The target was a Tir chaperone family protein from Chromobacterium.

Target sequence: MPPAAARGRLLFPHPKRKTMPTPFQHAVAELCQSLSLTPPEQMDDSLFTLQVGEHAVHLSEQPARQLLMFCCLSPQQAQADASPLRQNLFSDDPLKPVIGQSAHSQDWVLWNRQPLAHCDAAALQRQLERISDCADLYCNAPEPATPSFAPQALRQQHARLHC

Starting antibody Fv, numbered sequentially along each chain: VH: QVQLVQSGAEVKKPGASVKVSCKASGYTDYTAQYHWVRQAPGQGLEWMGYIRILLEEIKYNEKFRGKATMTSDTSASTAYMELSSLRSDDTAVYYCARNTGYTLYMAYWGQGTTVTVSS VL: DIVMTQSPSTLSASVGDRVTITCKASQDVDKYVAWYQQKPGKAPKLLISDASTLQSGVPSRFSGSGSGTEFTLTISSLQPDDFATYFCQQYDDYPYTFGQGTKLEIK

Predicted structure:
């Protein structure tokens, strides 16, 4: 059972476009199918958003041929004992999220990236899981808890941080 | 609410360039598209393209590629559009407009910037 | 490019009239049409999205309908504040395009 990835939700569908899907749109459709979500009929050709638990994870092709995933955390949720410097240390996991900070809102931005080429549904699910797990760690983390799968909260595509 | 505040009116000579700014207040939406729309005097509206500030994703209407250059300054919550090699037919009001991040239509509009090109 | 053709270009009407503005797309754009109102010297204001969805704060006398290639904006009982220019816009495919506008004037 793919725990974190199975909790994703489509924010809302658009009617199907008449042109050939881009590699990004194809990757999104495969991810949605693997998560048992209805693929959107029409997609923004550069951005897609999934709700995973309490986190909105954004997917984009940035730069060309690369799949960027990112999630924003408010400073209030990610304060205190969180250590972006320790998170950003080198790793043999190419999907380990990086933490940046938005100059606009001071939000933390967790992101990772992988090539779209040869990127199957399992690779996309791993990328998503790394982001959602990292987001959970920095939002909920003070004490170690028994690992568990939690039912994911409902989400809407218009759920944006207004803080 | 999102408010878009544009830079002031400009008067330029042919051959010059101009850079119009669009500053978002209350901006926290990293996924929104900032569109540029032109309206020549007494004319309709023309879509010029958009930029997503954080992602630096740019889409041009090909009619304006080479004439318009869209950039951003994420630290200032500001989108820019520079028009080069100005001609008298570039005289227009230039609007910035923004979607809500999930929708494709333009929900929020700046007040417009009048650019006048005259000799 | 998808051409959006509005009719009429100018419409004279009186307060209380029911008016209809039409917009025809050169190809199928599904429901992805918005309607904007623009008063002189002001930015456009979004009235309707997705052909028929009325935006918050827009009076209920405004309505939109259509899909595919033909779309209408209807004002059921014209008020003095409604004299303006109206634009349709498709956002189904790039470049996004607007109709040429319909100027609604007081008779």
């Amino acid at each position: 059972m793919p725990p974190a990835a199975a909790r994703g939700r489509l924010l809302f569908p658009h009617p199907k476009r008449k042109t050939m899907p881009t590699p990004f749109q194809h990757a999104v459709a495969e991810l949605c199918q693997s998560l048992s979500l209805t693929p959107p009929e029409q997609m923004d050709d550069s951005l897609f958003t999934l709700q995973v638990g309490e986190h909105a994870v954004h997917l984009s092709e940035q730069p060309a041929r690369q799949l960027l995933m990112f999630c924003c955390l408010s400073p209030q949720q990610a304060q205190a004992d969180a250590s972006p410097l320790r998170q950003n240390l080198f790793s043999d996991d190419p999907l380990k999220p990086v933490i940046g900070q938005s100059a606009h809102s001071q939000d933390w931005v967790l992101w990772n990236r992988q090539p779209l080429a040869h990127c199957d549904a399992a690779a996309l699910q791993r990328q998503l899981e790394r982001i959602s797990d990292c987001a959970d760690l920095y939002c909920n983390a003070p004490e170690p808890a028994t690992p568990s799968f939690a039912p994911q909260a409902l989400r809407q595509q218009h759920a944006r941080l207004h803080c | 609410q999102v408010q878009l505040v544009q830079s002031g009116a400009e008067v330029k000579k042919p051959g010059a360039s101009v850079k119009v700014s669009c500053k978002a207040s209350g901006y926290t939406d990293y996924t929104a598209q900032y569109h540029w729309v032109r309206q020549a005097p007494g004319q309709g509206l023309e879509w010029m393209g958009y930029i997503r500030i954080l992602l630096e994703e740019i889409k041009y209407n090909e009619k304006f590629r080479g004439k318009a250059t869209m950039t951003s300054d994420t630290s200032a919550s500001t989108a820019y559009m520079e028009l080069s090699s100005l001609r008298s037919d570039d005289t227009a009001v230039y609007y910035c407009a923004r979607n809500t991040g999930y929708t494709l239509y333009m929900a929020y509009w700046g007040q417009g910037t009048t650019v006048t090109v005259s000799s | 490019d998808i051409v959006m053709t509005q009719s009429p270009s100018t419409l004279s009407a009186s307060v209380g009239d029911r008016v209809t503005i039409t917009c025809k797309a050169s190809q199928d754009v599904d429901k992805y049409v918005a309607w904007y109102q623009q008063k002189p010297g002001k930015a456009p204001k979004l009235l309707i999205s997705d052909a028929s969805t009325l935006q918050s704060g827009v009076p209920s006398r405004f309505s939109g309908s259509g899909s595919g290639t033909e779309f209408t904006l209807t004002i059921s009982s014209l008020q003095p504040d409604d004299f303006a220019t109206y634009f349709c816009q498709q956002y189904d495919d790039y470049p996004y395009t607007f109709g040429q506008g319909t100027k609604l004037e007081i008779k």

All structures and binding effects described here were predicted, not measured.

The first mutant changed D to S at light-chain position 92, where the aspartate had a backbone hydrogen bond with target R17. Computed binding held level, and the starting design remained the current lead. Serine only grazed target Q42 in a shifted pose, suggesting that the lost bond was dispensable.

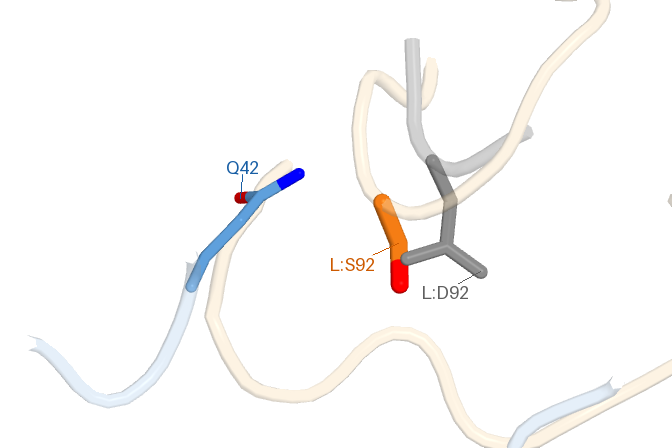
D to S at light-chain position 92 near target Q42, with the old side chain gray, the new one orange and the target blue. The close-ups each come from a single predicted structure, whose polar contacts are dashed; some don't hold up in repeat predictions, and the text doesn't count them.

At light-chain position 32, Y, which rested against target Q42, was changed to W. This mutant outperformed in silico and became the current lead. The pose shifted, tryptophan covered both target E41 and Q42, and light-chain Y91 gained a backbone hydrogen bond with Q42. Broader contact with this loop probably helped.

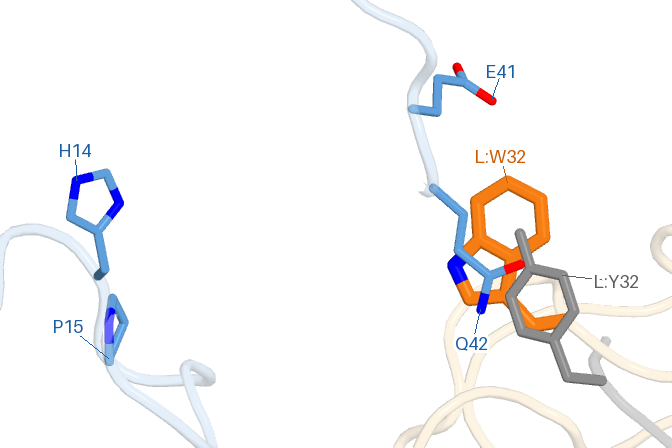
Y to W at light-chain position 32, with target H14, P15, E41 and Q42.

Next came T to K at heavy-chain position 103, which had no lasting contact with the target. The predicted effect was positive, and the change was kept. Lysine found no stable partner either, although heavy-chain Y102 now lay against target H162. The contacts did not clearly explain the gain.

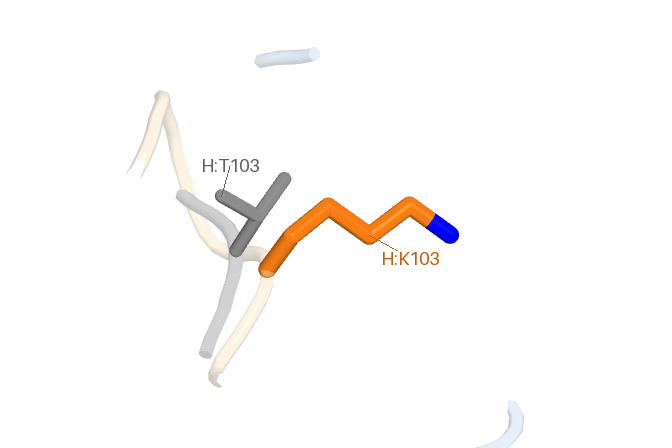
T to K at heavy-chain position 103.

A double mutant combined Y to E at heavy-chain position 102 with D to Y at light-chain position 30. The old tyrosine had touched target H162 and C163, and the aspartate had formed a salt bridge with target R17. Computed binding went up, and both changes were carried forward. Glutamate stayed against H162, while the new tyrosine met target H14 and hydrogen-bonded to E41. Neither change could be credited alone.

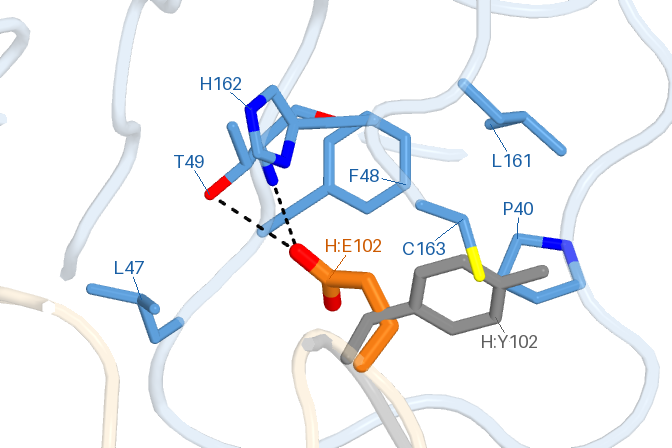
Y to E at heavy-chain position 102, with target residues including T49, H162 and C163.

Changing R to Y at heavy-chain position 52 replaced a residue that made a salt bridge with target D44, hydrogen-bonded to S46 and leaned on L47. By the model, this mutant was far less likely to bind than the current lead. It could not be placed reliably on the target. The arginine was probably an anchor whose charge pairing a neutral ring could not reproduce.

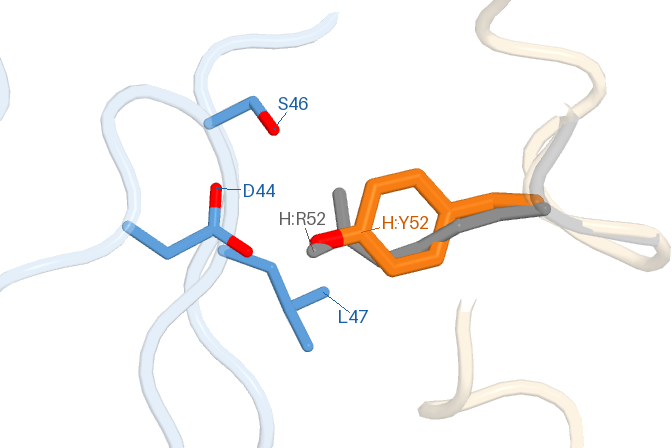
R to Y at heavy-chain position 52, overlaid on the earlier pose with target D44, S46 and L47.

Light-chain position 32 was then changed from W to Y, removing the indole that lay across target E41 and Q42. The mutant underperformed in silico, so tryptophan stayed. Tyrosine reached only Q42, supporting the idea that contact with E41 mattered.

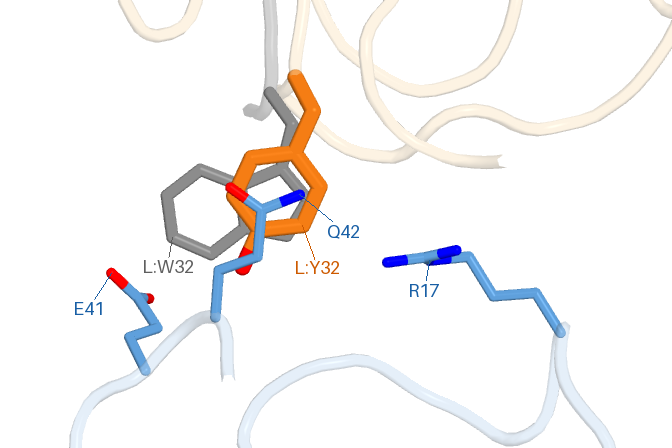
W to Y at light-chain position 32, with target R17, E41 and Q42.

Another mutant paired W to F at that position with T to V at heavy-chain position 31, where threonine touched target L47 and H58. The predicted effect was neutral, and neither change was kept. Valine preserved threonine's contacts, and phenylalanine covered both target E41 and Q42, as tryptophan had. Unless the changes offset each other, reaching both residues seemed more important than ring size.

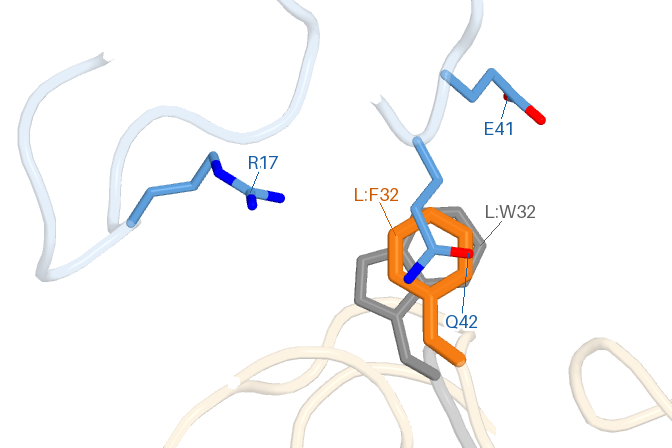
W to F at light-chain position 32, with target R17, E41 and Q42.

At heavy-chain position 33, Q, a hydrogen-bond partner of target D44, was changed to L. This was computed to be unfavorable and was dropped. Leucine made only glancing contact with D44, and a nonpolar group was probably a poor neighbor for that carboxylate.

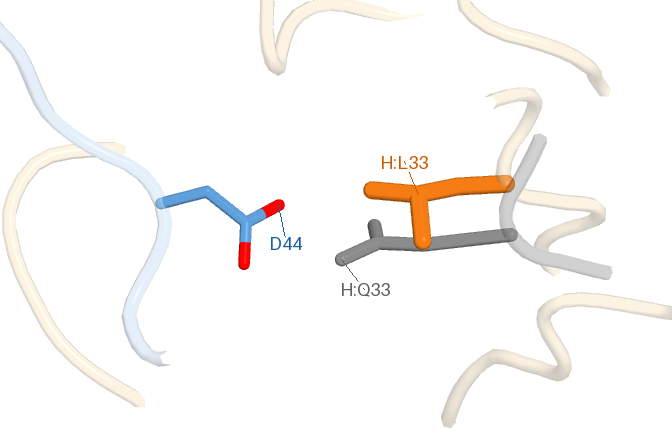
Q to L at heavy-chain position 33, with target D44.

The change of Y to I at heavy-chain position 30 removed a ring that rested on target C72 and hydrogen-bonded to D107. Computed binding went down, and the current lead stood. In a shifted pose, isoleucine merely brushed target H58, F70, C72 and C163, while heavy-chain L54 left F70. Looser packing and the loss of a partner for D107 may both have contributed.

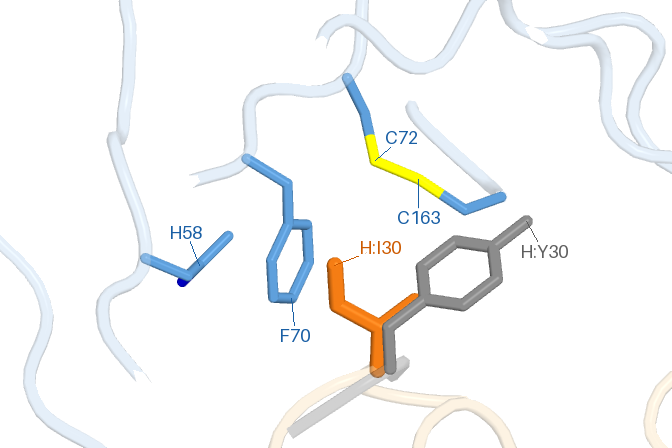
Y to I at heavy-chain position 30, with the old binder overlaid on the new pose beside target H58, F70, C72 and C163.

The same tyrosine was next replaced by a change of Y to K, together with K to R at heavy-chain position 59, whose lysine formed a salt bridge with target D45. The pair was computed to be favorable, and this mutant became the current lead. Heavy-chain K30 made a salt bridge with target D107, while R59 kept the D45 bridge and added a hydrogen bond to target S46. The pose shifted, bringing heavy-chain L54 against target L47 and H58 but costing heavy-chain Q33 and R52 their hydrogen bonds. Better pairing with the target's acids was a plausible cause, although the changes were not tested separately.

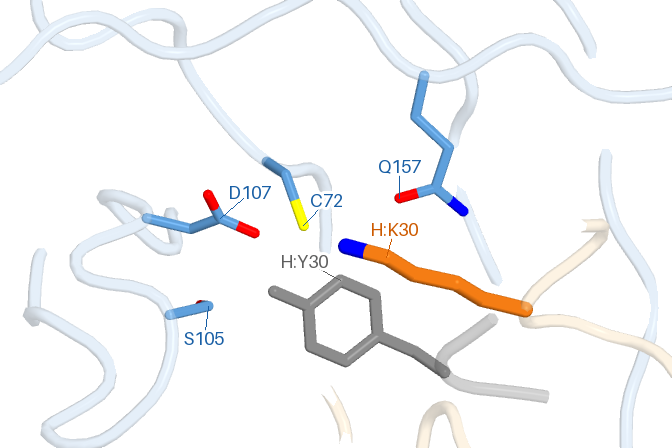
Y to K at heavy-chain position 30, with target C72, S105, D107 and Q157.

L to N at heavy-chain position 104 was combined with D to K at light-chain position 28. Leucine had sat against target Q42 and D44, and aspartate against R17. The predicted effect was strongly negative, and both changes were discarded. Asparagine made a backbone hydrogen bond with Q42, lysine had no consistent partner, and the altered pose put target E41 near light-chain D50, though also in a salt bridge with heavy-chain K103. Lost packing and charge repulsion could each have played a part.

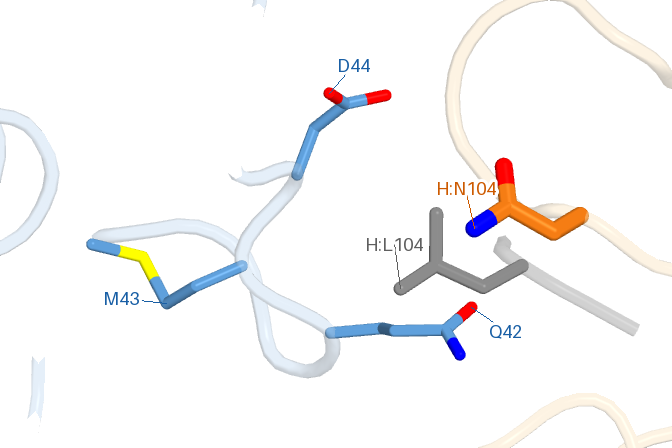
L to N at heavy-chain position 104, with target Q42, M43 and D44.

At heavy-chain position 101, G, which had no regular target contact, was changed to Y. By the model, the mutant was about as likely to bind as the current lead, and glycine was retained. Tyrosine lay against target H162 and hydrogen-bonded to its backbone, but contacts with a possibly mobile chain end may have been worth little.

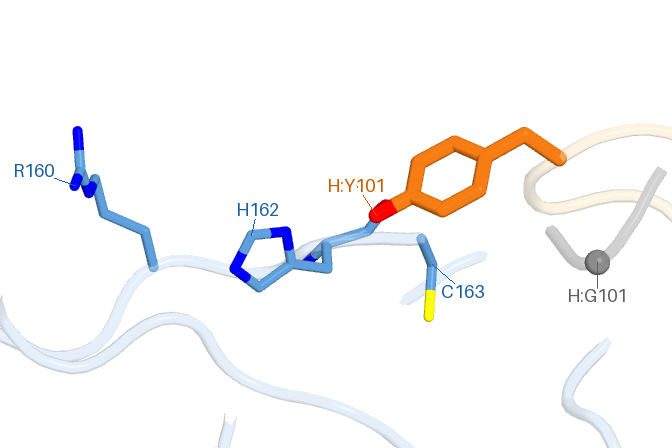
G to Y at heavy-chain position 101, with target R160, H162 and C163.

Y to I at light-chain position 30 replaced a side chain that touched target R17 and hydrogen-bonded to E41. Computed binding was essentially unchanged, so tyrosine stayed. Isoleucine kept only the R17 contact in a shifted pose, implying that the hydrogen bond added little.

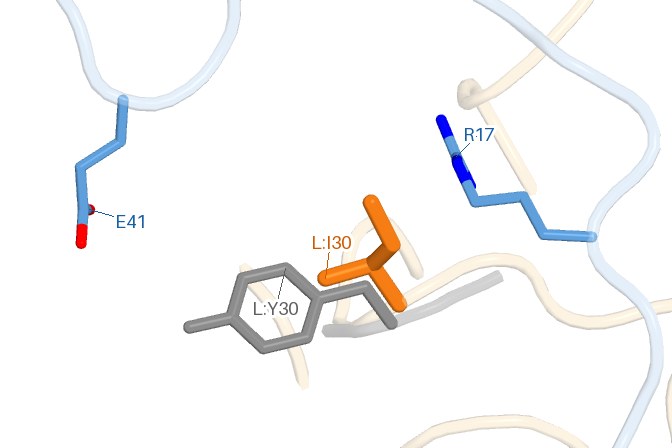
Y to I at light-chain position 30, with target R17 and E41.

Light-chain position 28, beside target R17, was then changed from D to L. This mutant underperformed the current lead in silico. Leucine settled against target K16 instead, and light-chain D92 lost its hold on target T19. An acidic residue probably suited the target's basic K16–R17–K18 stretch better.

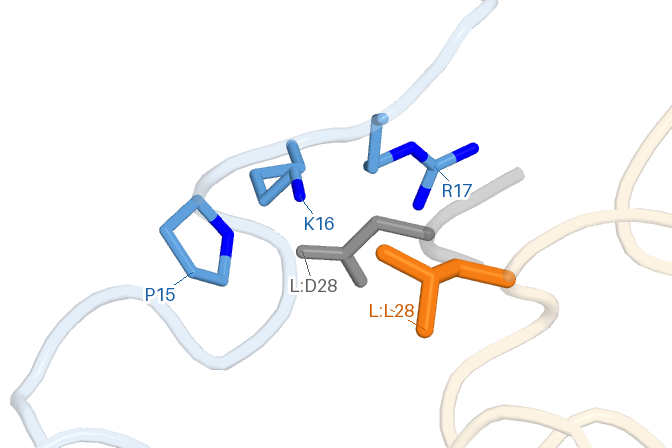
D to L at light-chain position 28, with target P15, K16 and R17.

At light-chain position 31, K, which formed a salt bridge with target E41, was changed to H. The predicted effect was negative, and lysine was retained. The pose moved and histidine offered E41 only a hydrogen bond, suggesting that a full positive charge mattered here.

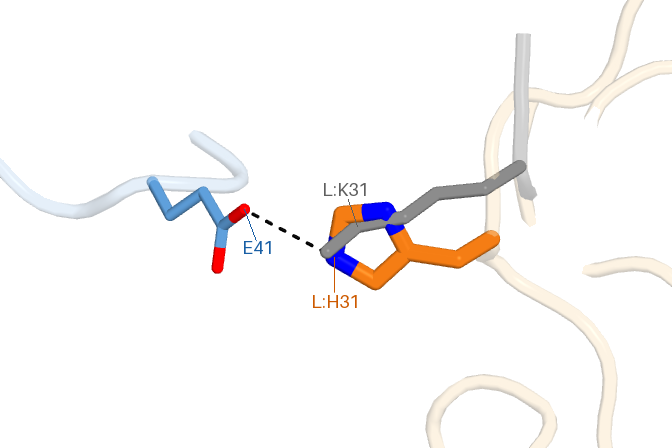
K to H at light-chain position 31, with target E41.

Y to F at light-chain position 30 removed the hydroxyl that bonded to target E41 from the ring that rested on R17. The mutant matched the current lead in silico and was not adopted. Phenylalanine only skimmed both residues, so neither contact appeared essential.

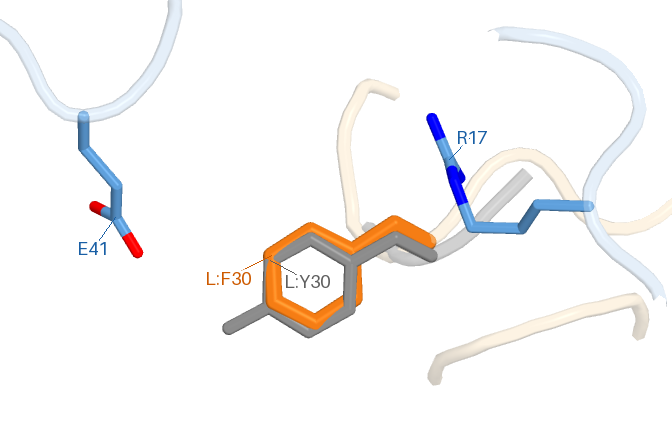
Y to F at light-chain position 30, with target R17 and E41.

The best design overall carried heavy-chain K30, R59, E102 and K103 with light-chain Y30 and W32. By the model, it was far more likely to bind than the starting design, and its interface was predicted with confidence.

Its sequence was: VH: QVQLVQSGAEVKKPGASVKVSCKASGYTDKTAQYHWVRQAPGQGLEWMGYIRILLEEIRYNEKFRGKATMTSDTSASTAYMELSSLRSDDTAVYYCARNTGEKLYMAYWGQGTTVTVSS VL: DIVMTQSPSTLSASVGDRVTITCKASQDVYKWVAWYQQKPGKAPKLLISDASTLQSGVPSRFSGSGSGTEFTLTISSLQPDDFATYFCQQYDDYPYTFGQGTKLEIK

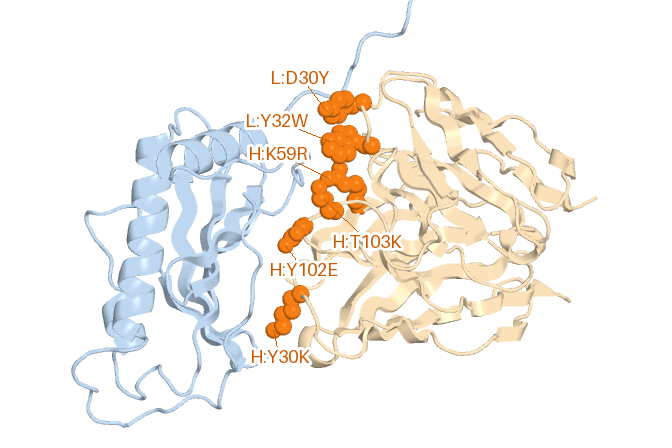
The final complex, with the target pale blue, the binder pale orange and the side chains that differ from the start as orange spheres.

Overall, the predictions favored positive side chains facing the target's acids. The clearest cases were heavy-chain R52 at target D44 and light-chain K31 at target E41, with joint support for heavy-chain K30 and R59 at target D107 and D45. They also favored a ring at light-chain position 32 that covered target E41 and Q42, and aspartate at light-chain position 28 beside the basic loop. On the heavy chain, they preferred polar Q33 to leucine, and K103 to threonine for unclear reasons. Heavy-chain L54 and L55 supplied nonpolar packing around target F70, as L104 did at target Q42 and D44.

Light-chain position 30 tolerated Y, I or F, and extra contact with the target's tail from heavy-chain position 101 brought no computed gain. The predictions argued against neutralizing heavy-chain R52 or light-chain K31, placing tyrosine at light-chain position 32, or putting aliphatic side chains at heavy-chain positions 30 and 33 or light-chain position 28.